Q: The target is a VapC toxin family PIN domain ribonuclease from unclassified Bacteroidota.

Target: MTYGFDTGFFYRLLDNPDAEAHVREIWAEVLHGTATGVLSFLVCFELYRHGLRGSLPREQTETLVADLPKACRVTPVSSLARCERTARLAHGNGLSMADAFILEAALDHRAERIYTTDADMQRYEGDDLEIVLL

Starting binder: MSRVEFFRKLQMSMEQLIKLFRELIEKRKSDDDDDDDDDDLYDDLKELEKMEEEFKKIYDELVKESQ

Computed backbone of the complex, before any changes:
Amino acid sequence: MTYGFDTGFFYRLLDNPDAEAHVREIWAEVLHGTATGVLSFLVCFELYRHGLRGSLPREQTETLVADLPKACRVTPVSSLARCERTARLAHGNGLSMADAFILEAALDHRAERIYTTDADMQRYEGDDLEIVLL
Amino acid sequence: MSRVEFFRKLQMSMEQLIKLFRELIEKRKSDDDDDDDDDDLYDDLKELEKMEEEFKKIYDELVKESQ
Repeated sequence: MTYGFDTGFFYRLLDNPDAEAHVREIWAEVLHGTATGVLSFLVCFELYRHGLRGSLPREQTETLVADLPKACRVTPVSSLARCERTARLAHGNGLSMADAFILEAALDHRAERIYTTDADMQRYEGDDLEIVLL
Repeated sequence: MSRVEFFRKLQMSMEQLIKLFRELIEKRKSDDDDDDDDDDLYDDLKELEKMEEEFKKIYDELVKESQ
């Protein structure tokens, strides 16, 4: 199983882990290697910024972000074709650029699901990928 | 990997992404007849450039903290 994650998934994981047992269980699948996690590099950037600005605990957030490339596939957009697909996903589905990059990264790796806290991600209606709202 | 090294790689990825978006905009201009849809790409590029500026500040802070 291959899962995409948005920034909001990790925000819940870091902000209130005891109240979010299902979030912690999903992440454990990735840590145990039962599932493969896929991220846009923008998720790493946004999480780190939240830690420095104080909306997330800084040390815990920085530790998680440093471990993401080890635990997940963190893929930068490195071609004009992927950049163009991201823009088309944004405009075709009414998504923010951050959501479109997350969606494109998941599609590029043939993920089966994206776990998200943002209902706007459900605007994507393709059959190739399930949007799971947490 | 150190925090400084990790965030240097993220900064390089952001710089590459901004370069690709500029290339995409230039490609559409050369093919374009009067396309208002390009305003969305310019807005996206502006947001990415703002993120890049903030990331450069963060990187400089991390370098200072590690010295």

A: Every structure and binding effect described here is a computed prediction, not a measurement.

Q: In round one, should the binder mutations L10M+M14A+I58F be avoided?

A: Yes, predicted binding drops. M10 keeps leucine's contacts, but A14 hardly reaches target F41, which methionine covered. F58 adds target F45 and R49 to its neighbors Y48 and L52, while binder L62 loses Y48. The larger ring may not make up for those losses.

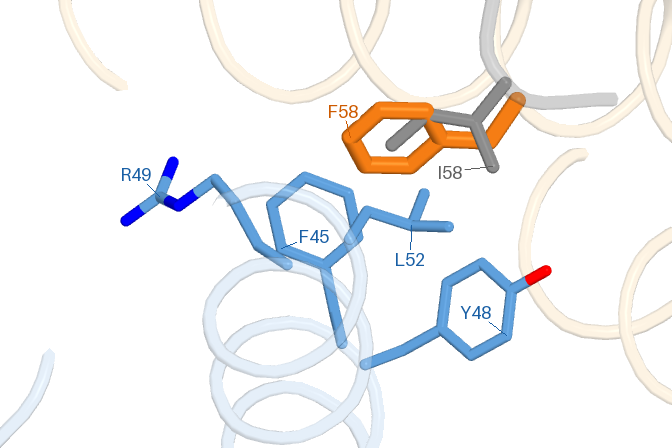
I58F beside target F45, Y48, R49 and L52, with the old side chain gray, the new one orange and target residues blue. Throughout, dashed lines are the polar contacts of just the one model drawn; the text follows the consensus of the predictions, so the two can differ.

Q: Is L10H+Q16F+E65Y harmful or helpful?

A: Harmful, the prediction suggests. Binder L10 nestles against target F41, C44 and F45, whereas the more polar histidine retains only F41, so this patch probably prefers a greasy side chain. F16 stays beside target S78, and Y65 gives up a salt bridge to target R58.

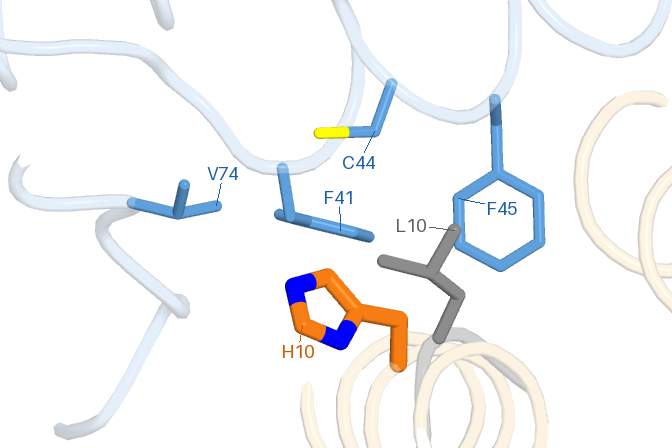
L10H with target F41, C44, F45 and V74.

Q: Is the L20I+F21V+L24Y variant predicted to be the better binder?

A: No, it is predicted to be far worse. The original residues cover target V77 through L80, C83, E84 and M97. The variant cannot be placed reliably, so its contacts offer no explanation, though reshaping so much of one hydrophobic patch could spoil the fit.

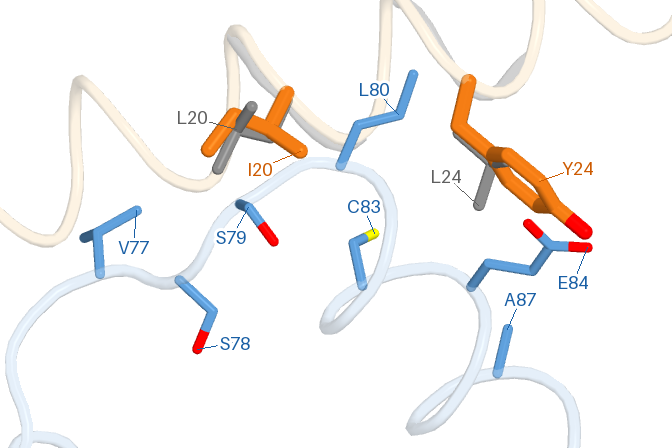
L20I and L24Y with target V77, S78, S79, L80, C83, E84 and A87.

Q: Should F6L+E54L be avoided?

A: Yes, computed binding falls. Binder F6 rests against target C44, V65 and P69, and binder E54 pairs with target R49 and R53. The mutations remove both the ring and the charge, but the variant's position is too uncertain to show which matters.

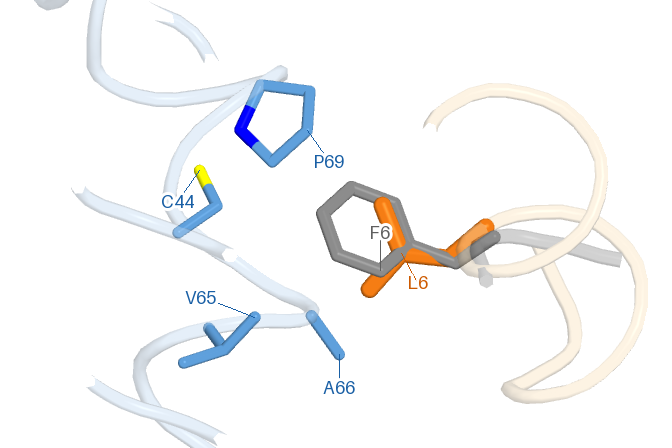
F6L with target C44, V65, A66 and P69.

Q: Does F6A+D40S+E54D harm or help?

A: It is expected to harm. A6 makes no lasting contact where the ring sat, S40 only grazes target H91, and the shorter D54 loses the salt bridges to target R49 and R53. Binder L10 and M14 also slip off target F41, although M14 picks up F45.

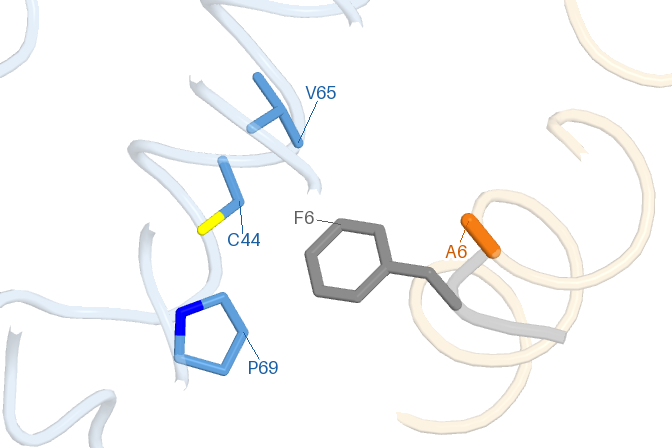
F6A with target C44, V65 and P69.

Q: Does R3F+F6T+Q16E make a better binder?

A: No, it is predicted worse. F3 trades a salt bridge with target E62 for packing against Y48 and E62, and E16 lets go of target S78. T6 merely brushes target V65, A66 and P69, again suggesting that this spot wants bulk.

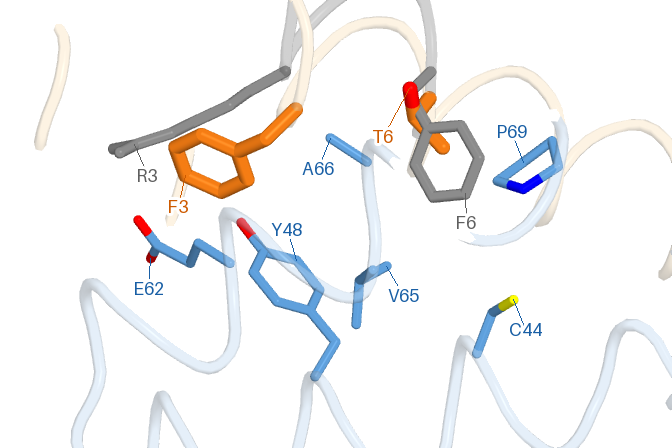
R3F and F6T with target C44, Y48, E62, V65, A66 and P69.

Q: Should R3H+D44Y be avoided?

A: No, it boosts predicted binding and becomes the parent. H3 exchanges the salt bridge to target E62 for packing and a backbone hydrogen bond with Y48. Aspartate at binder position 44 touched only target M97; tyrosine also reaches A87 and A90, a nonpolar surface that plausibly suits a ring better than a charge. Binder D37 gains a hydrogen bond to target H91 as D40 loses contact there. Neither mutation can take sole credit.

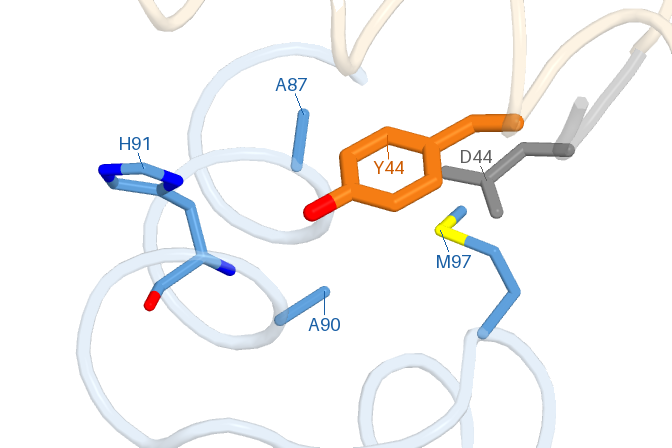
D44Y with target A87, A90, H91 and M97.

Q: Is F7L+E23D+D37K harmful or helpful?

A: Harmful, by the prediction. L7 keeps target Y48 but loses F45, K37 forfeits the hydrogen bond to target H91, and position 23 remains at the fringe of target L80. Binder H3 also leaves Y48. These losses apparently outweigh a new salt bridge from binder K27 to target E84.

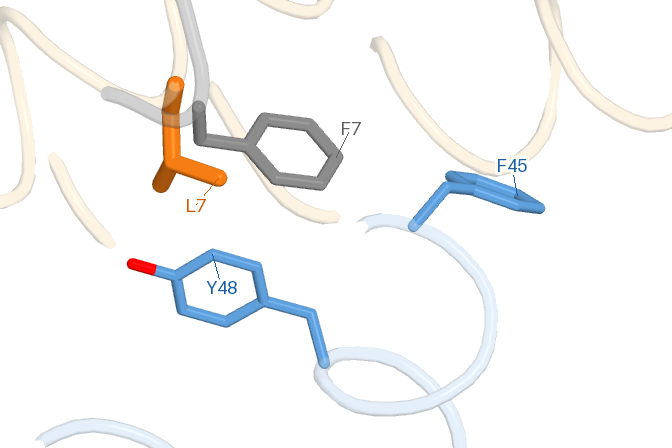
F7L with target F45 and Y48.

Q: Is F6W+F7M+S13D+M51K predicted to bind better?

A: Yes, predicted better, and all four mutations carry forward. W6 keeps phenylalanine's contacts, extends to target V74 and hydrogen-bonds to the backbone of V65, which phenylalanine cannot do without a ring NH. M7 stays on target Y48 and swaps F45 for L52, while D13 adds target P76 to F41. K51 leaves target L42 and F45 for a salt bridge with E46, despite the like charge of R49 nearby. Their individual contributions are unresolved.

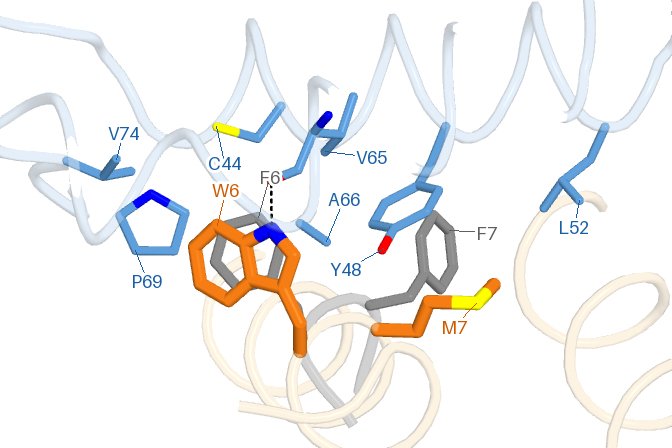
F6W and F7M with target C44, Y48, L52, V65, A66, P69 and V74.

Q: Should H3Q+D37H+I58L be avoided?

A: No, modelled binding improves, making this the parent. Q3 touches target Y48 and hydrogen-bonds to E62, where histidine bonded to Y48. H37 stays against target H91 without aspartate's hydrogen bond. L58 extends from target L52 to R49 and R53, perhaps because leucine's shape better meets the arginines' nonpolar stems.

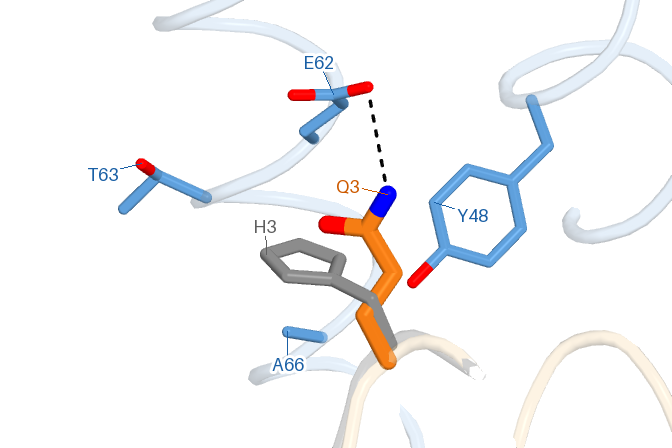
H3Q with target Y48, E62, T63 and A66.

Q: Is W6I+D13M+L41W harmful or helpful?

A: Harmful, as modelled. I6 touches only target Y48 and A66, abandoning tryptophan's pocket and its hydrogen bond. M13 keeps aspartate's neighbors, and binder W41 meets target A87 instead of M97. Binder L10, L20 and F21 each shed contact too, so the damage may be spread along the first helix.

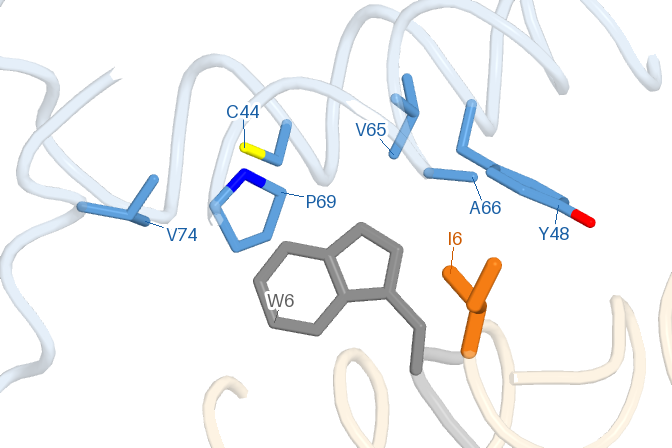
W6I with target C44, Y48, V65, A66, P69 and V74.

Q: Is W6I+D13N+Y44V the better binder?

A: No, it is predicted to be much worse. I6 holds only target Y48, N13 loses target P76, and binder V44 keeps target M97 and F101 but misses A98. Binder F21 also comes off M97. Shrinking aromatic residues at both ends of the interface may explain the large drop.

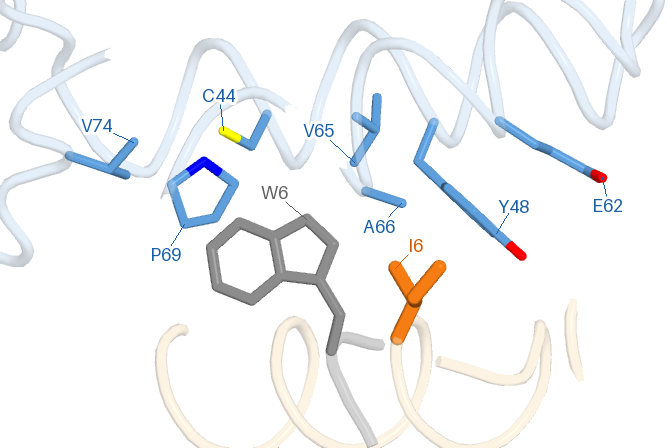
W6I with target C44, Y48, E62, V65, A66, P69 and V74.

Q: Should M7I+Q16N+F21M be avoided?

A: No, predicted binding rises, and this becomes the parent. I7 keeps target Y48 but loses L52, N16 skims target V77 and S78 as glutamine did, and M21 preserves contact with target M97 and F101. Binder F55 gains L52 and binder Y59 gains Y48, while Q3, W6 and L10 release Y48. This reshuffling does not clearly explain the gain.

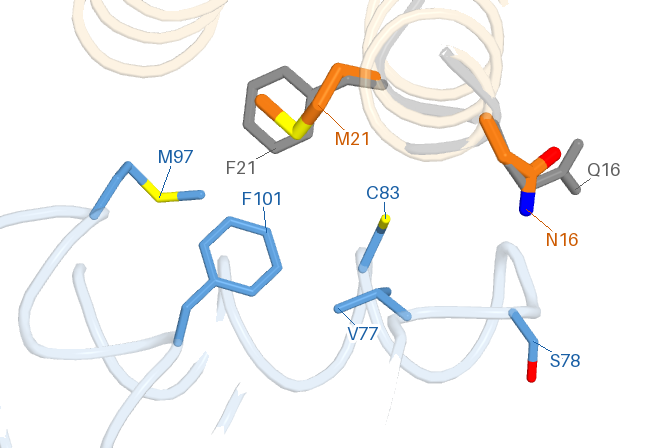
F21M and Q16N with target V77, S78, C83, M97 and F101.

Q: Is L41N+L62V harmful or helpful?

A: Neither, according to the prediction, so the parent stays. Binder N41 loosens leucine's hold on target M97, and binder position 62 only grazes target L52 and R58 with either side chain. Binder N16 gains a hydrogen bond to the backbone of target V77. Both mutated positions look peripheral.

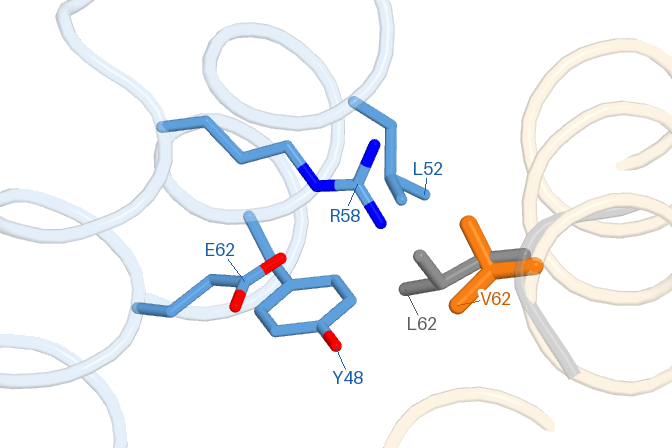
L62V with target Y48, L52, R58 and E62.

Q: Is H37M+L41V+E52D predicted to bind better?

A: No, it is predicted comparable, and the parent is kept. M37 reaches beyond target H91 to A87 and R88, binder V41 retains target M97, and binder position 52 still hardly meets target F45. Any benefit may be offset as binder L20 loses target C83 and binder R28 nears the like-charged target R88.

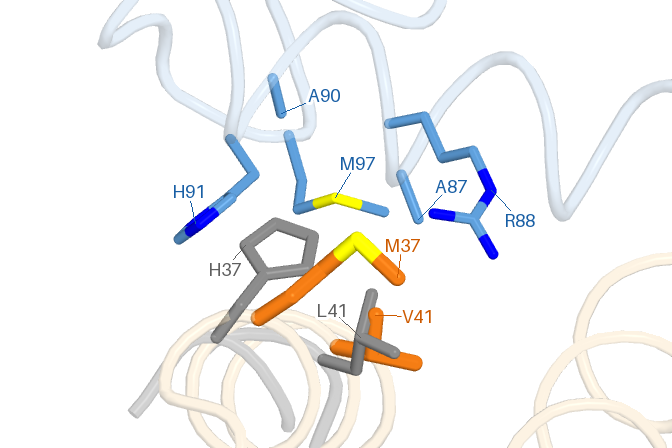
H37M and L41V with target A87, R88, A90, H91 and M97.

Q: Should Q3V+L20M+F55V be avoided?

A: Yes, predicted binding drops sharply. V3 gains target Y48, where this parent's glutamine only brushed A66. But leucine 20 sat against target S78, S79, L80 and C83, and methionine scarcely reaches L80. Binder F55 spanned target F45, Y48, R49 and L52, while valine keeps only F45. Two likely anchors are weakened together.

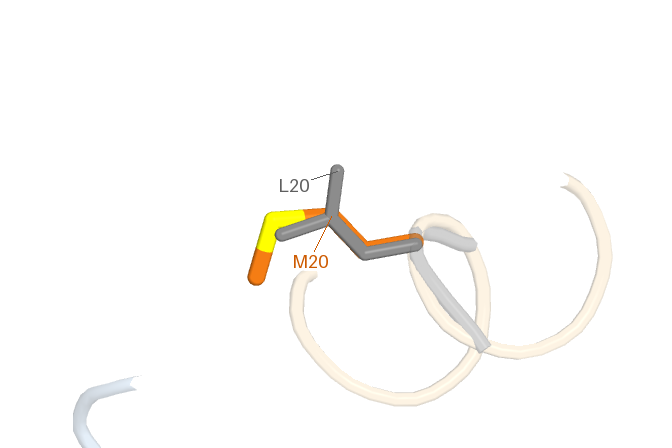
L20M, with the old binder laid onto the new pose and no target residue near enough to draw.

Q: Is L10Y+E23F+L24H+L58Q harmful or helpful?

A: Very harmful, the prediction says. In the parent, L10 meets target F41, C44 and F45, L24 meets L80, C83 and E84, and L58 meets L52 and R53; E23 is marginal. No dependable placement emerges for the variant, so blaming bulkier or more polar replacements for these leucines is only an inference.

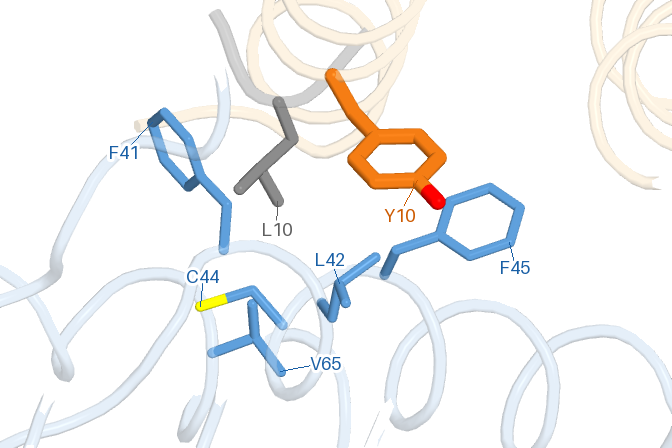
L10Y with target F41, L42, C44, F45 and V65.

Q: Is D13N+H37F+E54D the better binder?

A: No, predicted binding is about the same, and the parent stands. N13 keeps target F41 and P76, and F37 adds target A87 and R88 to H91, while binder M21 shifts from target M97 and F101 to C83. D54 keeps the salt bridges to target R49 and R53, unlike in round five, so the shorter acid's reach seems to depend on its surroundings.

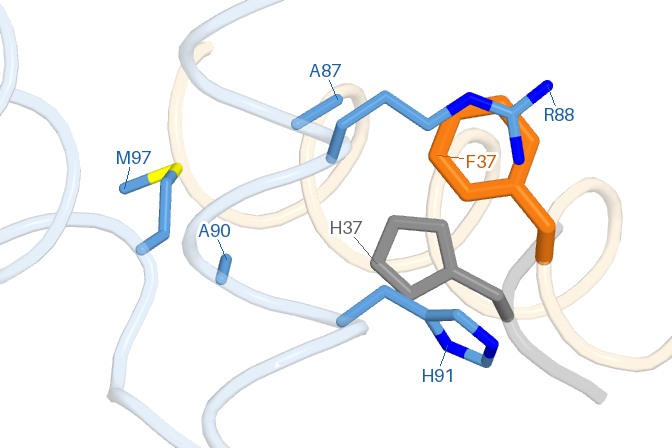
H37F with target A87, R88, A90, H91 and M97.

Q: Which design comes out best overall?

A: The parent from round thirteen, which is predicted to bind far better than the start, with a confidently modelled interface. It carries R3Q+F6W+F7I+S13D+Q16N+F21M+D37H+D44Y+M51K+I58L.

Final binder: MSQVEWIRKLQMDMENLIKLMRELIEKRKSDDDDDDHDDDLYDYLKELEKKEEEFKKLYDELVKESQ

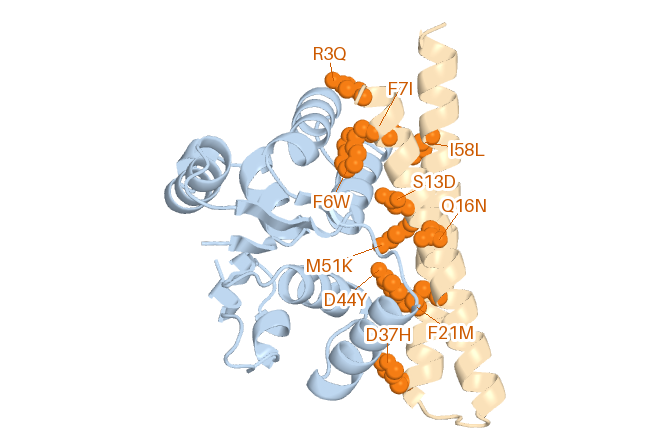
The final complex, with the target pale blue, the binder pale orange and side chains that differ from the start as orange spheres.

Q: What does this target want from a binder?

A: The predictions favor a broad hydrophobic face across two helices, though mutations always came in groups, so each preference is inferred. On the binder's first helix, they favor a large aromatic at position 6, with tryptophan filling the pocket of target C44, V65, P69 and V74 and bonding to its backbone. L10, M14 and L17 cover the patch around target F41 and F45, L20 and L24 meet target L80 and C83, and methionine at 21 suits target M97 and F101.

On the second helix, they favor tyrosine at 44 against target M97, A98 and F101, phenylalanine at 55 against F45 and Y48, and leucine at 58 beside L52. Complementary charges line the edges: binder K27 with target E84, K51 with E46, and an acid at 54 with R49 and R53.

Binder positions 13, 37, 41, 52 and 62 accept some variation, and extra contact at 37 brings no evident gain. The predictions argue against shrinking the rings at 6, 44 and 55, putting polar side chains at 10, or reshaping the leucines at 20 and 24.